The target is a bacterial YkgJ family cysteine cluster protein: MPRDPSFTKVFQRIRAKKPKDLDTQFEKAHEAVFENIDCLDCGNCCKTTSPMWNETDIQRVAKLQKMKVSDFLDTYLIKDADGDWVYPSSPCPFLLEDNACDIYEHRPKACREYPHTDRKNMLGILKLTQKNALICPAVSQIMEKLERIYN

The starting design is a 73-residue minibinder: VDLSKLSKDQREYLKYLAREYKRRRKKGDASEEALREIMEKFRSAVFRYDPEAKKAANPDEAVMEYFEAILKQ

Backbone model:
């Protein structure tokens, strides 16, 4: 059980040491944790955050909803301060009562790849990963494993 | 049933639906309509991913074979 839910010390060590095996260790931990995590029991990211919607995601889902792109944007999304398309508020408008996703088969790339703990160049997204450790139980468990490796 | 001919995304969606069905049945709070809707999504996806299952002598049995196989992986 981590004593610091944001894992500050292990992230500092990773930034300082820049381990060559960082991506491999993240991928191993990711695979191990997701064997046992069921997002239907949790739903925290859908309840508290918004994915960034890229143009391809917007086009695909608008077509599936049988909507003009302009109508889809007006119904579901806003531009944030950085110019990115996000939901206007939480929870996600596609989140169902049982924590299921109404559009799971076609969900945005950001949702498909969340929490981004099995990608190349994990050094480049340590700030994001630390933020996600506070939100996602899977990321917290991944960081517990990495804390033991990079002690 | 040969799950290896499905893409990773296709297997993930089928697994997601099968788990949703089991969870809602176990909890006991889902209506018969809600459970039927999940199974219809599963059936529809199986026929999209494997059209030969739709042409089988018993397509419903083929769908149930997918359901059982997905839960075992």
């Amino acid at each position: 059980m981590p004593r610091d839910p944001s894992f500050t010390k292990v992230f500092q060590r990773i930034r300082a040491k820049k381990p060559k095996d960082l991506d491999t260790q993240f991928e191993k931990a990711h695979e191990a944790v997701f064997e046992n995590i069921d997002c239907l029991d949790c739903g925290n990211c859908c309840k508290t955050t918004s994915p960034m919607w890229n143009e391809t995601d917007i086009q695909r889902v608008a077509k599936l909803q049988k909507m003009k792109v302009s109508d889809f944007l007006d119904t579901y999304l806003i531009k944030d301060a950085d110019g990115d398309w996000v939901y206007p508020s939480s929870p996600c408008p596609f989140l169902l009562e049982d924590n299921a996703c109404d559009i799971y088969e076609h969900r945005p790339k950001a949702c498909r790849e969340y929490p981004h703990t099995d990608r190349k160049n994990m050094l480049g997204i340590l700030k994001l990963t630390q933020k996600n450790a506070l939100i996602c139980p899977a990321v917290s468990q991944i960081m517990e494993k990495l804390e033991r490796i990079y002690n | 049933v040969d799950l290896s001919k499905l893409s990773k995304d296709q297997r993930e969606y089928l697994k997601y639906l099968a788990r949703e069905y089991k969870r809602r049945r176990k909890k006991g709070d889902a209506s018969e309509e809600a459970l039927r809707e999940i199974m219809e999504k599963f059936r529809s996806a199986v026929f999209r991913y494997d059209p030969e299952a739709k042409k089988a002598a018993n397509p419903d049995e083929a769908v149930m074979e997918y359901f059982e196989a997905i839960l075992k992986q």

The site on the target lies mostly in loops, around D38 to D41 and L96 to R107, with nearby helices contributing. It is rich in acids, including E31, D38, D41, D98, D102 and E105. Among them are the nonpolar surfaces of F34, L40, A100 and Y104, and the positive charges of R107 and R112. Nothing here is measured: the structures and the effects on binding are all computational predictions.

Each candidate is compared with the working design, the best one so far, which at first is the starting sequence.

Q: Does R23K, in the binder's first helix, raise, lower or preserve binding?

A: It lowers predicted binding. Neither version settles into a reliable position on the target, so there are no contacts to explain why. R23 stays.

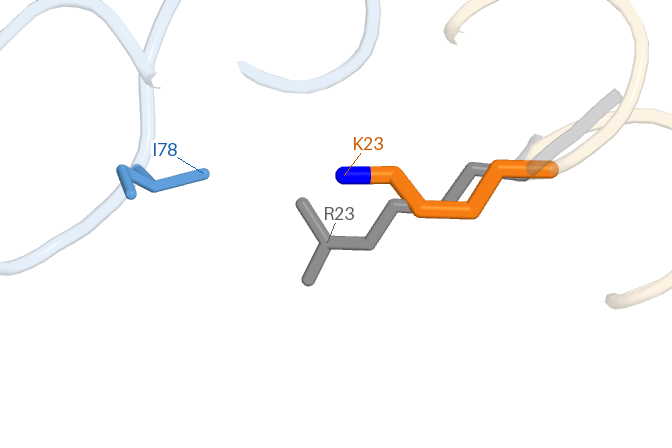
R23K near target I78, with the old binder laid onto the new pose, the old side chain in gray, the new one in orange and the target in blue. Only one of the repeated predictions is pictured each time, with dashes for its possible hydrogen bonds; the text goes by what most predictions agree on, which may be fewer bonds.

Q: How does E20Y, also in the first helix, affect binding?

A: It boosts predicted binding greatly, and the binder now takes up a well-defined position. Its Y20 ring lies against target L40, D98 and A100, and the residue hydrogen-bonds to D98. A glutamate would probably be repelled by that aspartate, whereas tyrosine can donate a hydrogen bond to it and cover the nonpolar surface alongside. E20Y enters the working design.

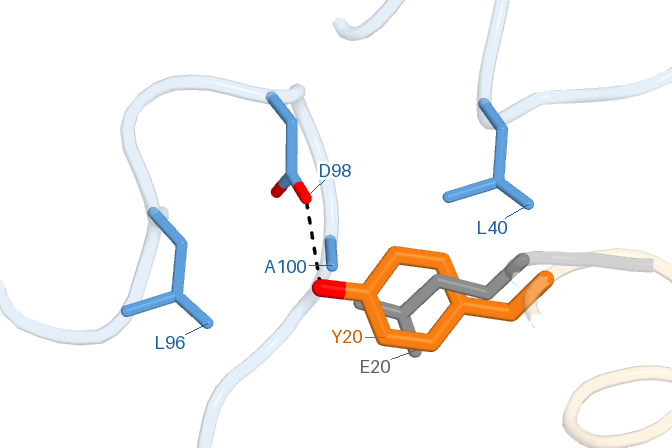
E20Y with target L40, L96, D98 and A100.

Q: Would Y13S, two turns back along that helix, be a gain or a loss?

A: A predicted gain. The tyrosine rests against target Y104 and E105; serine still touches E105 and adds a hydrogen bond to target R107. Elsewhere, binder L17 now meets E105, and binder K41 bonds to the side chain and backbone of target D102. Binder R48 and Y49 release E105, and R23 loses its packing against target D41. The smaller residue may let the helix seat itself differently. Y13S is kept.

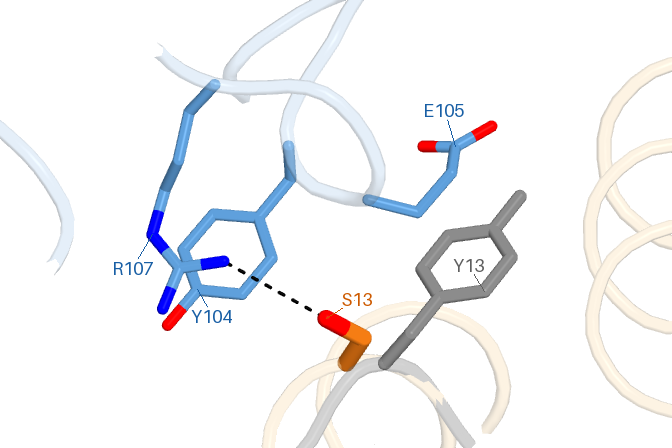
Y13S with target Y104, E105 and R107.

Q: Do S13L and Y16M together raise, lower or preserve binding?

A: They lower predicted binding sharply, and the binder can no longer be placed with confidence. In the working design, S13 hydrogen-bonds to target R107, while Y16, a turn away, lies against target L40 and Y104 and bonds to the backbone of C101. Neither new side chain has a hydroxyl to make those bonds, though we cannot tell which change costs more. Both are dropped.

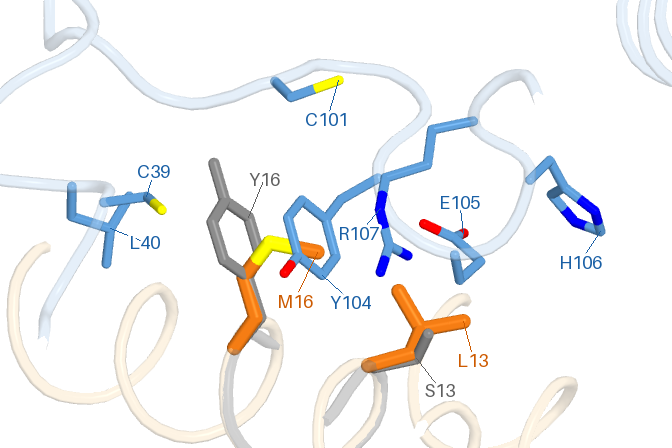
S13L and Y16M, laid onto the earlier design's pose, with target residues including L40, C101, Y104, E105 and R107.

Q: What do E12R in the first helix and E37K in the second do to binding?

A: They boost it in the model. Binder E12 has a salt bridge to target R107. Arginine gives that up, and even puts a like charge near R107, but it reaches target F34 and hydrogen-bonds to Y104. Binder R23 also gains a bond to the backbone of target D98. Position 37 has no lasting contact before or after, yet both charge reversals may suit so acidic a site, so neither gets sole credit. Both are carried forward.

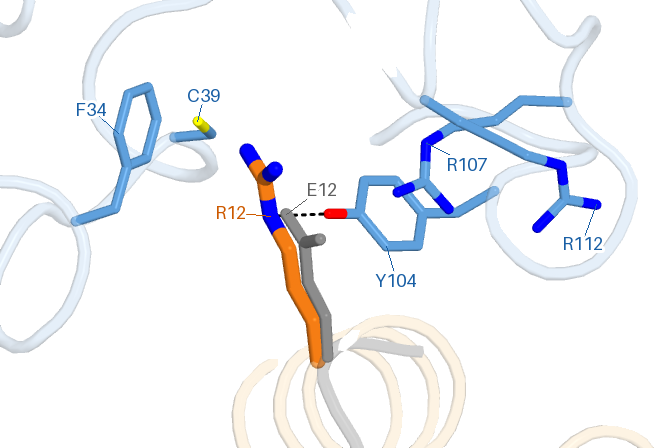
E12R with target F34, C39, Y104, R107 and R112.

Q: Is R43K, in the second helix, a gain or a loss?

A: Neither one, by prediction. The charge is unchanged, and neither side chain keeps up any contact with the target. The working design retains R43.

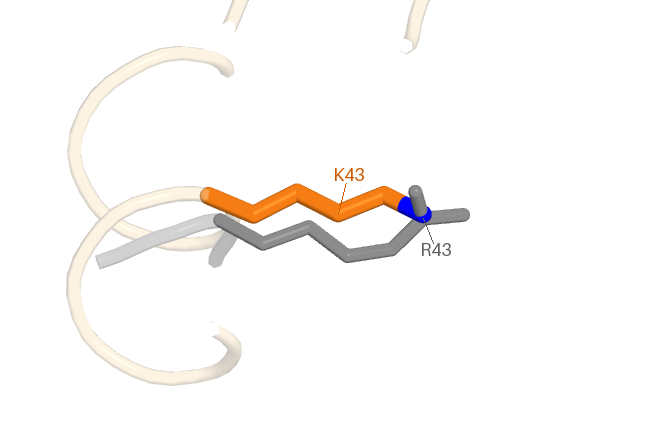
R43K, with no target residue close enough to be drawn.

Q: Does K15R, in the first helix, raise, lower or preserve binding?

A: It roughly preserves predicted binding. The lysine only grazes target E35, and arginine finds no steady partner, so little seems to be at stake. K15 stays.

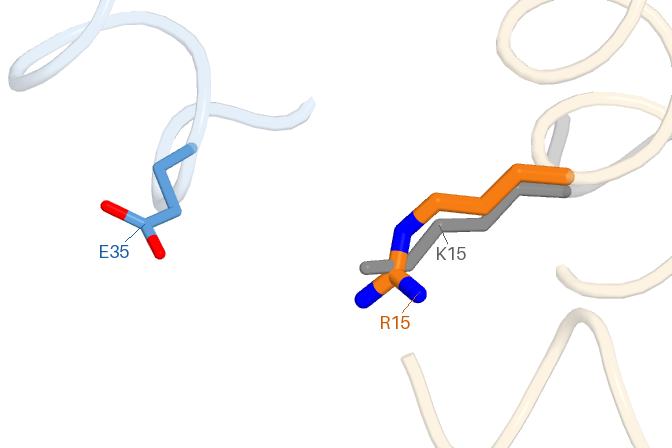
K15R with target E35.

Q: How does R23I affect binding?

A: It erodes computed binding. By now binder R23 forms a salt bridge with target D41, lies against L40, and hydrogen-bonds to the backbones of L40 and D98. Isoleucine merely brushes L40. It is short and uncharged, so the lost reach and polar contacts are the likely cost. The change is set aside.

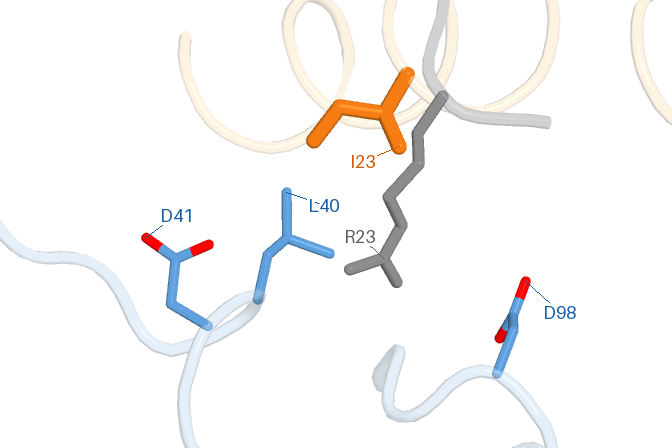
R23I with target L40, D41 and D98.

Q: Would L17M with R23H, both in the first helix, be a gain or a loss?

A: A large predicted loss. Histidine holds none of the arginine's contacts with target L40, D41 and D98, and methionine only skims target E105, where leucine sits snugly. Binder R48 and Y49 regain their bonds to E105, apparently without making up the difference. The two effects cannot be separated, and neither change is kept.

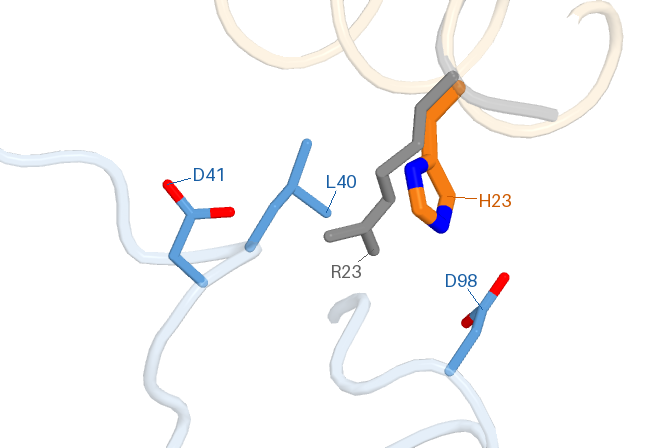
R23H with target L40, D41 and D98.

Q: Does L17F on its own raise, lower or preserve binding?

A: It lowers predicted binding steeply, although the ring touches target Y104 as well as E105. Around it, binder S13 loses E105, and R23 loses its bond to the target D98 backbone while settling against D41. Binder R19 trades its salt bridge with target D38 for backbone bonds to E35 and I37. The bulkier residue may be nudging the whole helix out of its favored position. L17 stays.

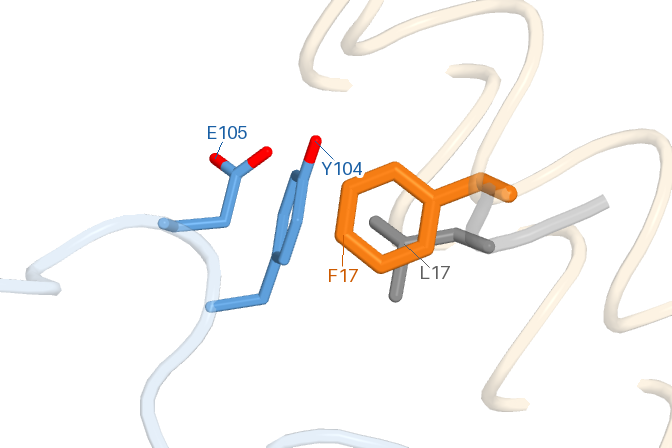
L17F with target Y104 and E105.

Q: What do R19L and R24S, both in the first helix, do to binding?

A: They leave predicted binding about as it is. Binder R19 has a salt bridge to target D38, and R24 has one to D98. Both disappear: leucine makes only glancing contact with target D38 and L40, and serine has no steady partner. Perhaps these bridges earn little more than it costs to pull their charges away from water. The working design keeps both arginines.

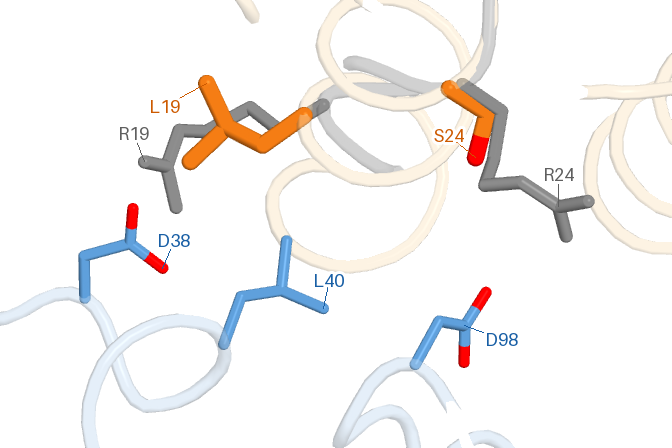
R19L and R24S with target D38, L40 and D98.

Q: Is Y16F a gain or a loss?

A: A loss, as modelled. Phenylalanine still lies against target L40 and Y104, and adds A100, but it lacks the hydroxyl that bonds to the backbone of C101. Binder R23 also loses its bond to the target D98 backbone. The hydroxyl seems to anchor the ring in a way that packing cannot replace, and Y16 remains.

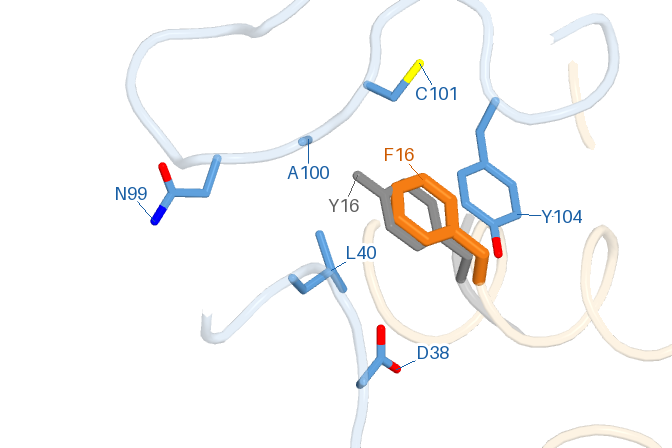
Y16F with target residues including L40, A100, C101 and Y104.

Q: Does R24Y raise, lower or preserve binding?

A: It is predicted to more or less preserve it. The salt bridge to target D98 gives way to a faint touch, which again suggests that this bridge adds little. The change is not adopted.

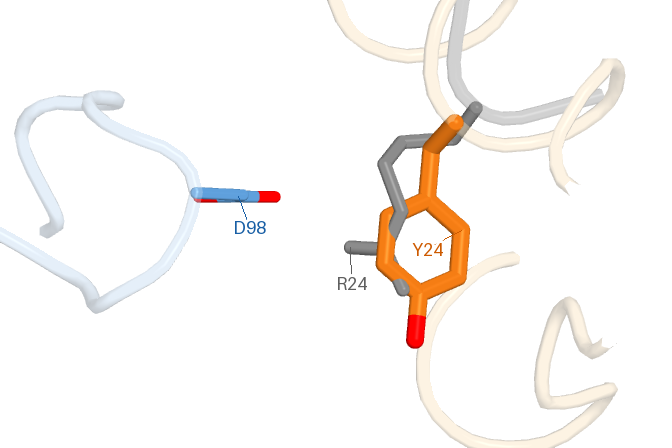
R24Y with target D98.

Q: How does D9G, near the start of the first helix, affect binding?

A: It erodes predicted binding. Binder D9 forms salt bridges with target R107 and R112 and rests against R112, while glycine has no stable contact. An acid appears to suit this positive corner of the site, and glycine may also loosen the helix. D9 stays.

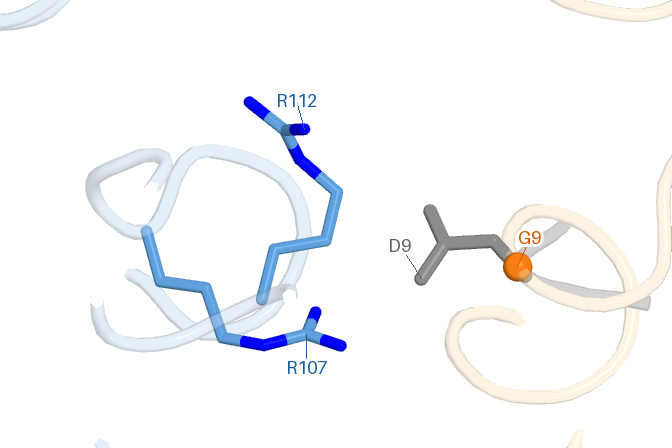
D9G with target R107 and R112.

Q: Would Y20F be a gain or a loss?

A: A large predicted loss, leaving the binder without a dependable placement. Phenylalanine could in principle still cover target L40 and A100, but it cannot make the tyrosine's hydrogen bond to D98. Since only the hydroxyl is removed, that bond is probably central to positioning the binder. Y20 is retained.

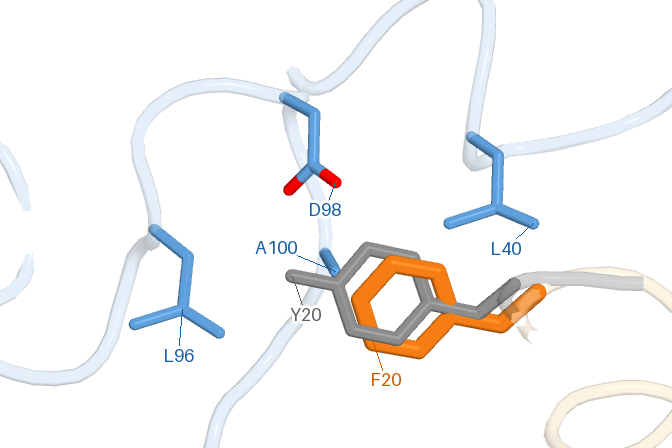
Y20F with target L40, L96, D98 and A100.

Q: Made on the present working design, does R23K raise, lower or preserve binding?

A: This time it roughly preserves predicted binding. Lysine gives up the arginine's contacts with target L40 and D98 but keeps the salt bridge to D41. Isoleucine and histidine both lack that bridge, so a positive charge reaching D41 may be what matters most. The same change is unfavorable in the starting design, a reminder that context counts. R23 stays.

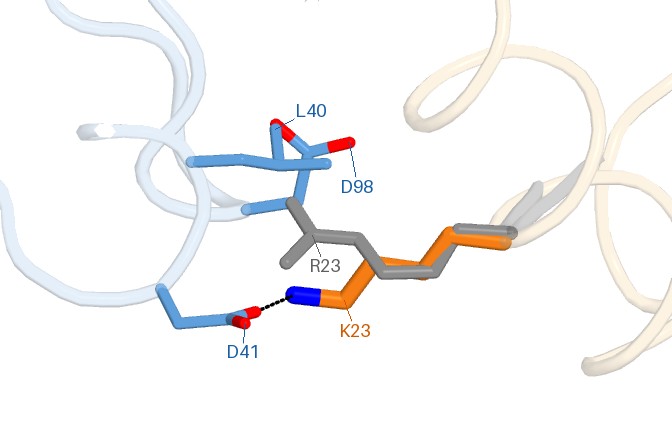
R23K with target L40, D41 and D98.

Q: What does K41R, in the second helix, do to binding?

A: It boosts computed binding. The lysine has a salt bridge and a backbone hydrogen bond with target D102, and touches E105. Arginine bonds to the backbones of both C101 and D102, lies against D102 and E105, and moves the salt bridge to E105. Its broad guanidinium group probably engages more of this loop than a single amine can. K41R joins the working design.

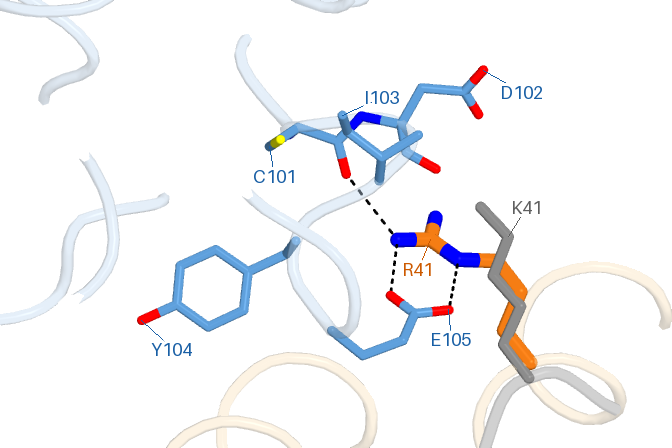
K41R with target C101, D102, I103, Y104 and E105.

Q: Is L17R a gain or a loss?

A: A large predicted loss, with no trustworthy pose for the binder. Leucine lies against target E105, so arginine might seem a natural partner. Without new contacts to inspect, the cause is uncertain, but the phenylalanine and methionine candidates also fit the idea that this spot favors leucine's size and shape. L17 stays.

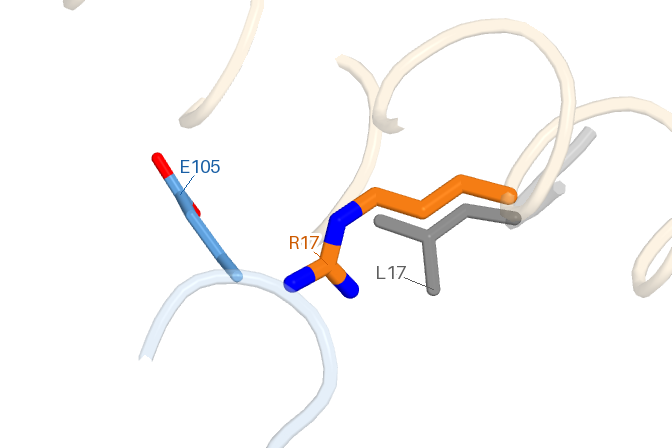
L17R with target E105.

The best design overall carries E12R, Y13S, E20Y, E37K and K41R, has a confidently modelled interface, and is predicted to bind far better than the start: VDLSKLSKDQRRSLKYLARYYKRRRKKGDASEEALRKIMERFRSAVFRYDPEAKKAANPDEAVMEYFEAILKQ

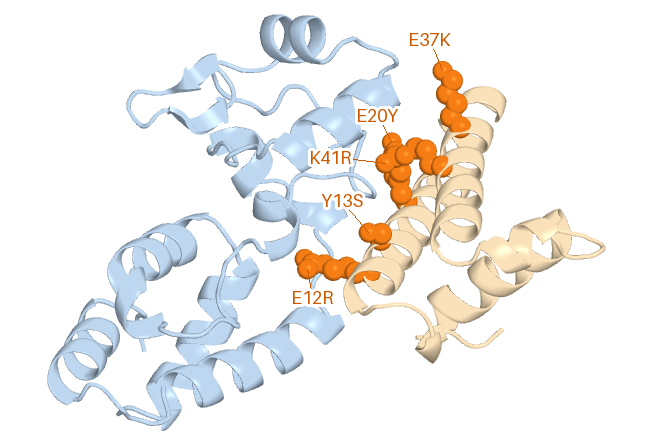
The whole final complex, with the target in pale blue, the binder in pale orange and the side chains that differ from the start as orange spheres.

So what does this target want from a binder? The predictions favor a helix that presents tyrosines at 16 and 20 around target L40. Each supplies both a ring and a hydrogen bond, Y16 to the target's C101 backbone and Y20 to its D98. Next to target E105, they favor a small polar serine at binder position 13 and leucine at 17.

Around that core, they favor well-placed charges: an acid at 9 facing target R107 and R112, arginine or lysine at 23 reaching target D41, and arginine at 41 engaging the target loop from C101 to E105. Positive residues at 12 and 37 help when introduced together, while positions 15, 19, 24 and 43 tolerate the changes tried.

The predictions argue against removing either tyrosine hydroxyl, above all at 20, putting a larger residue at 17, or giving up the charge at 9 or 23.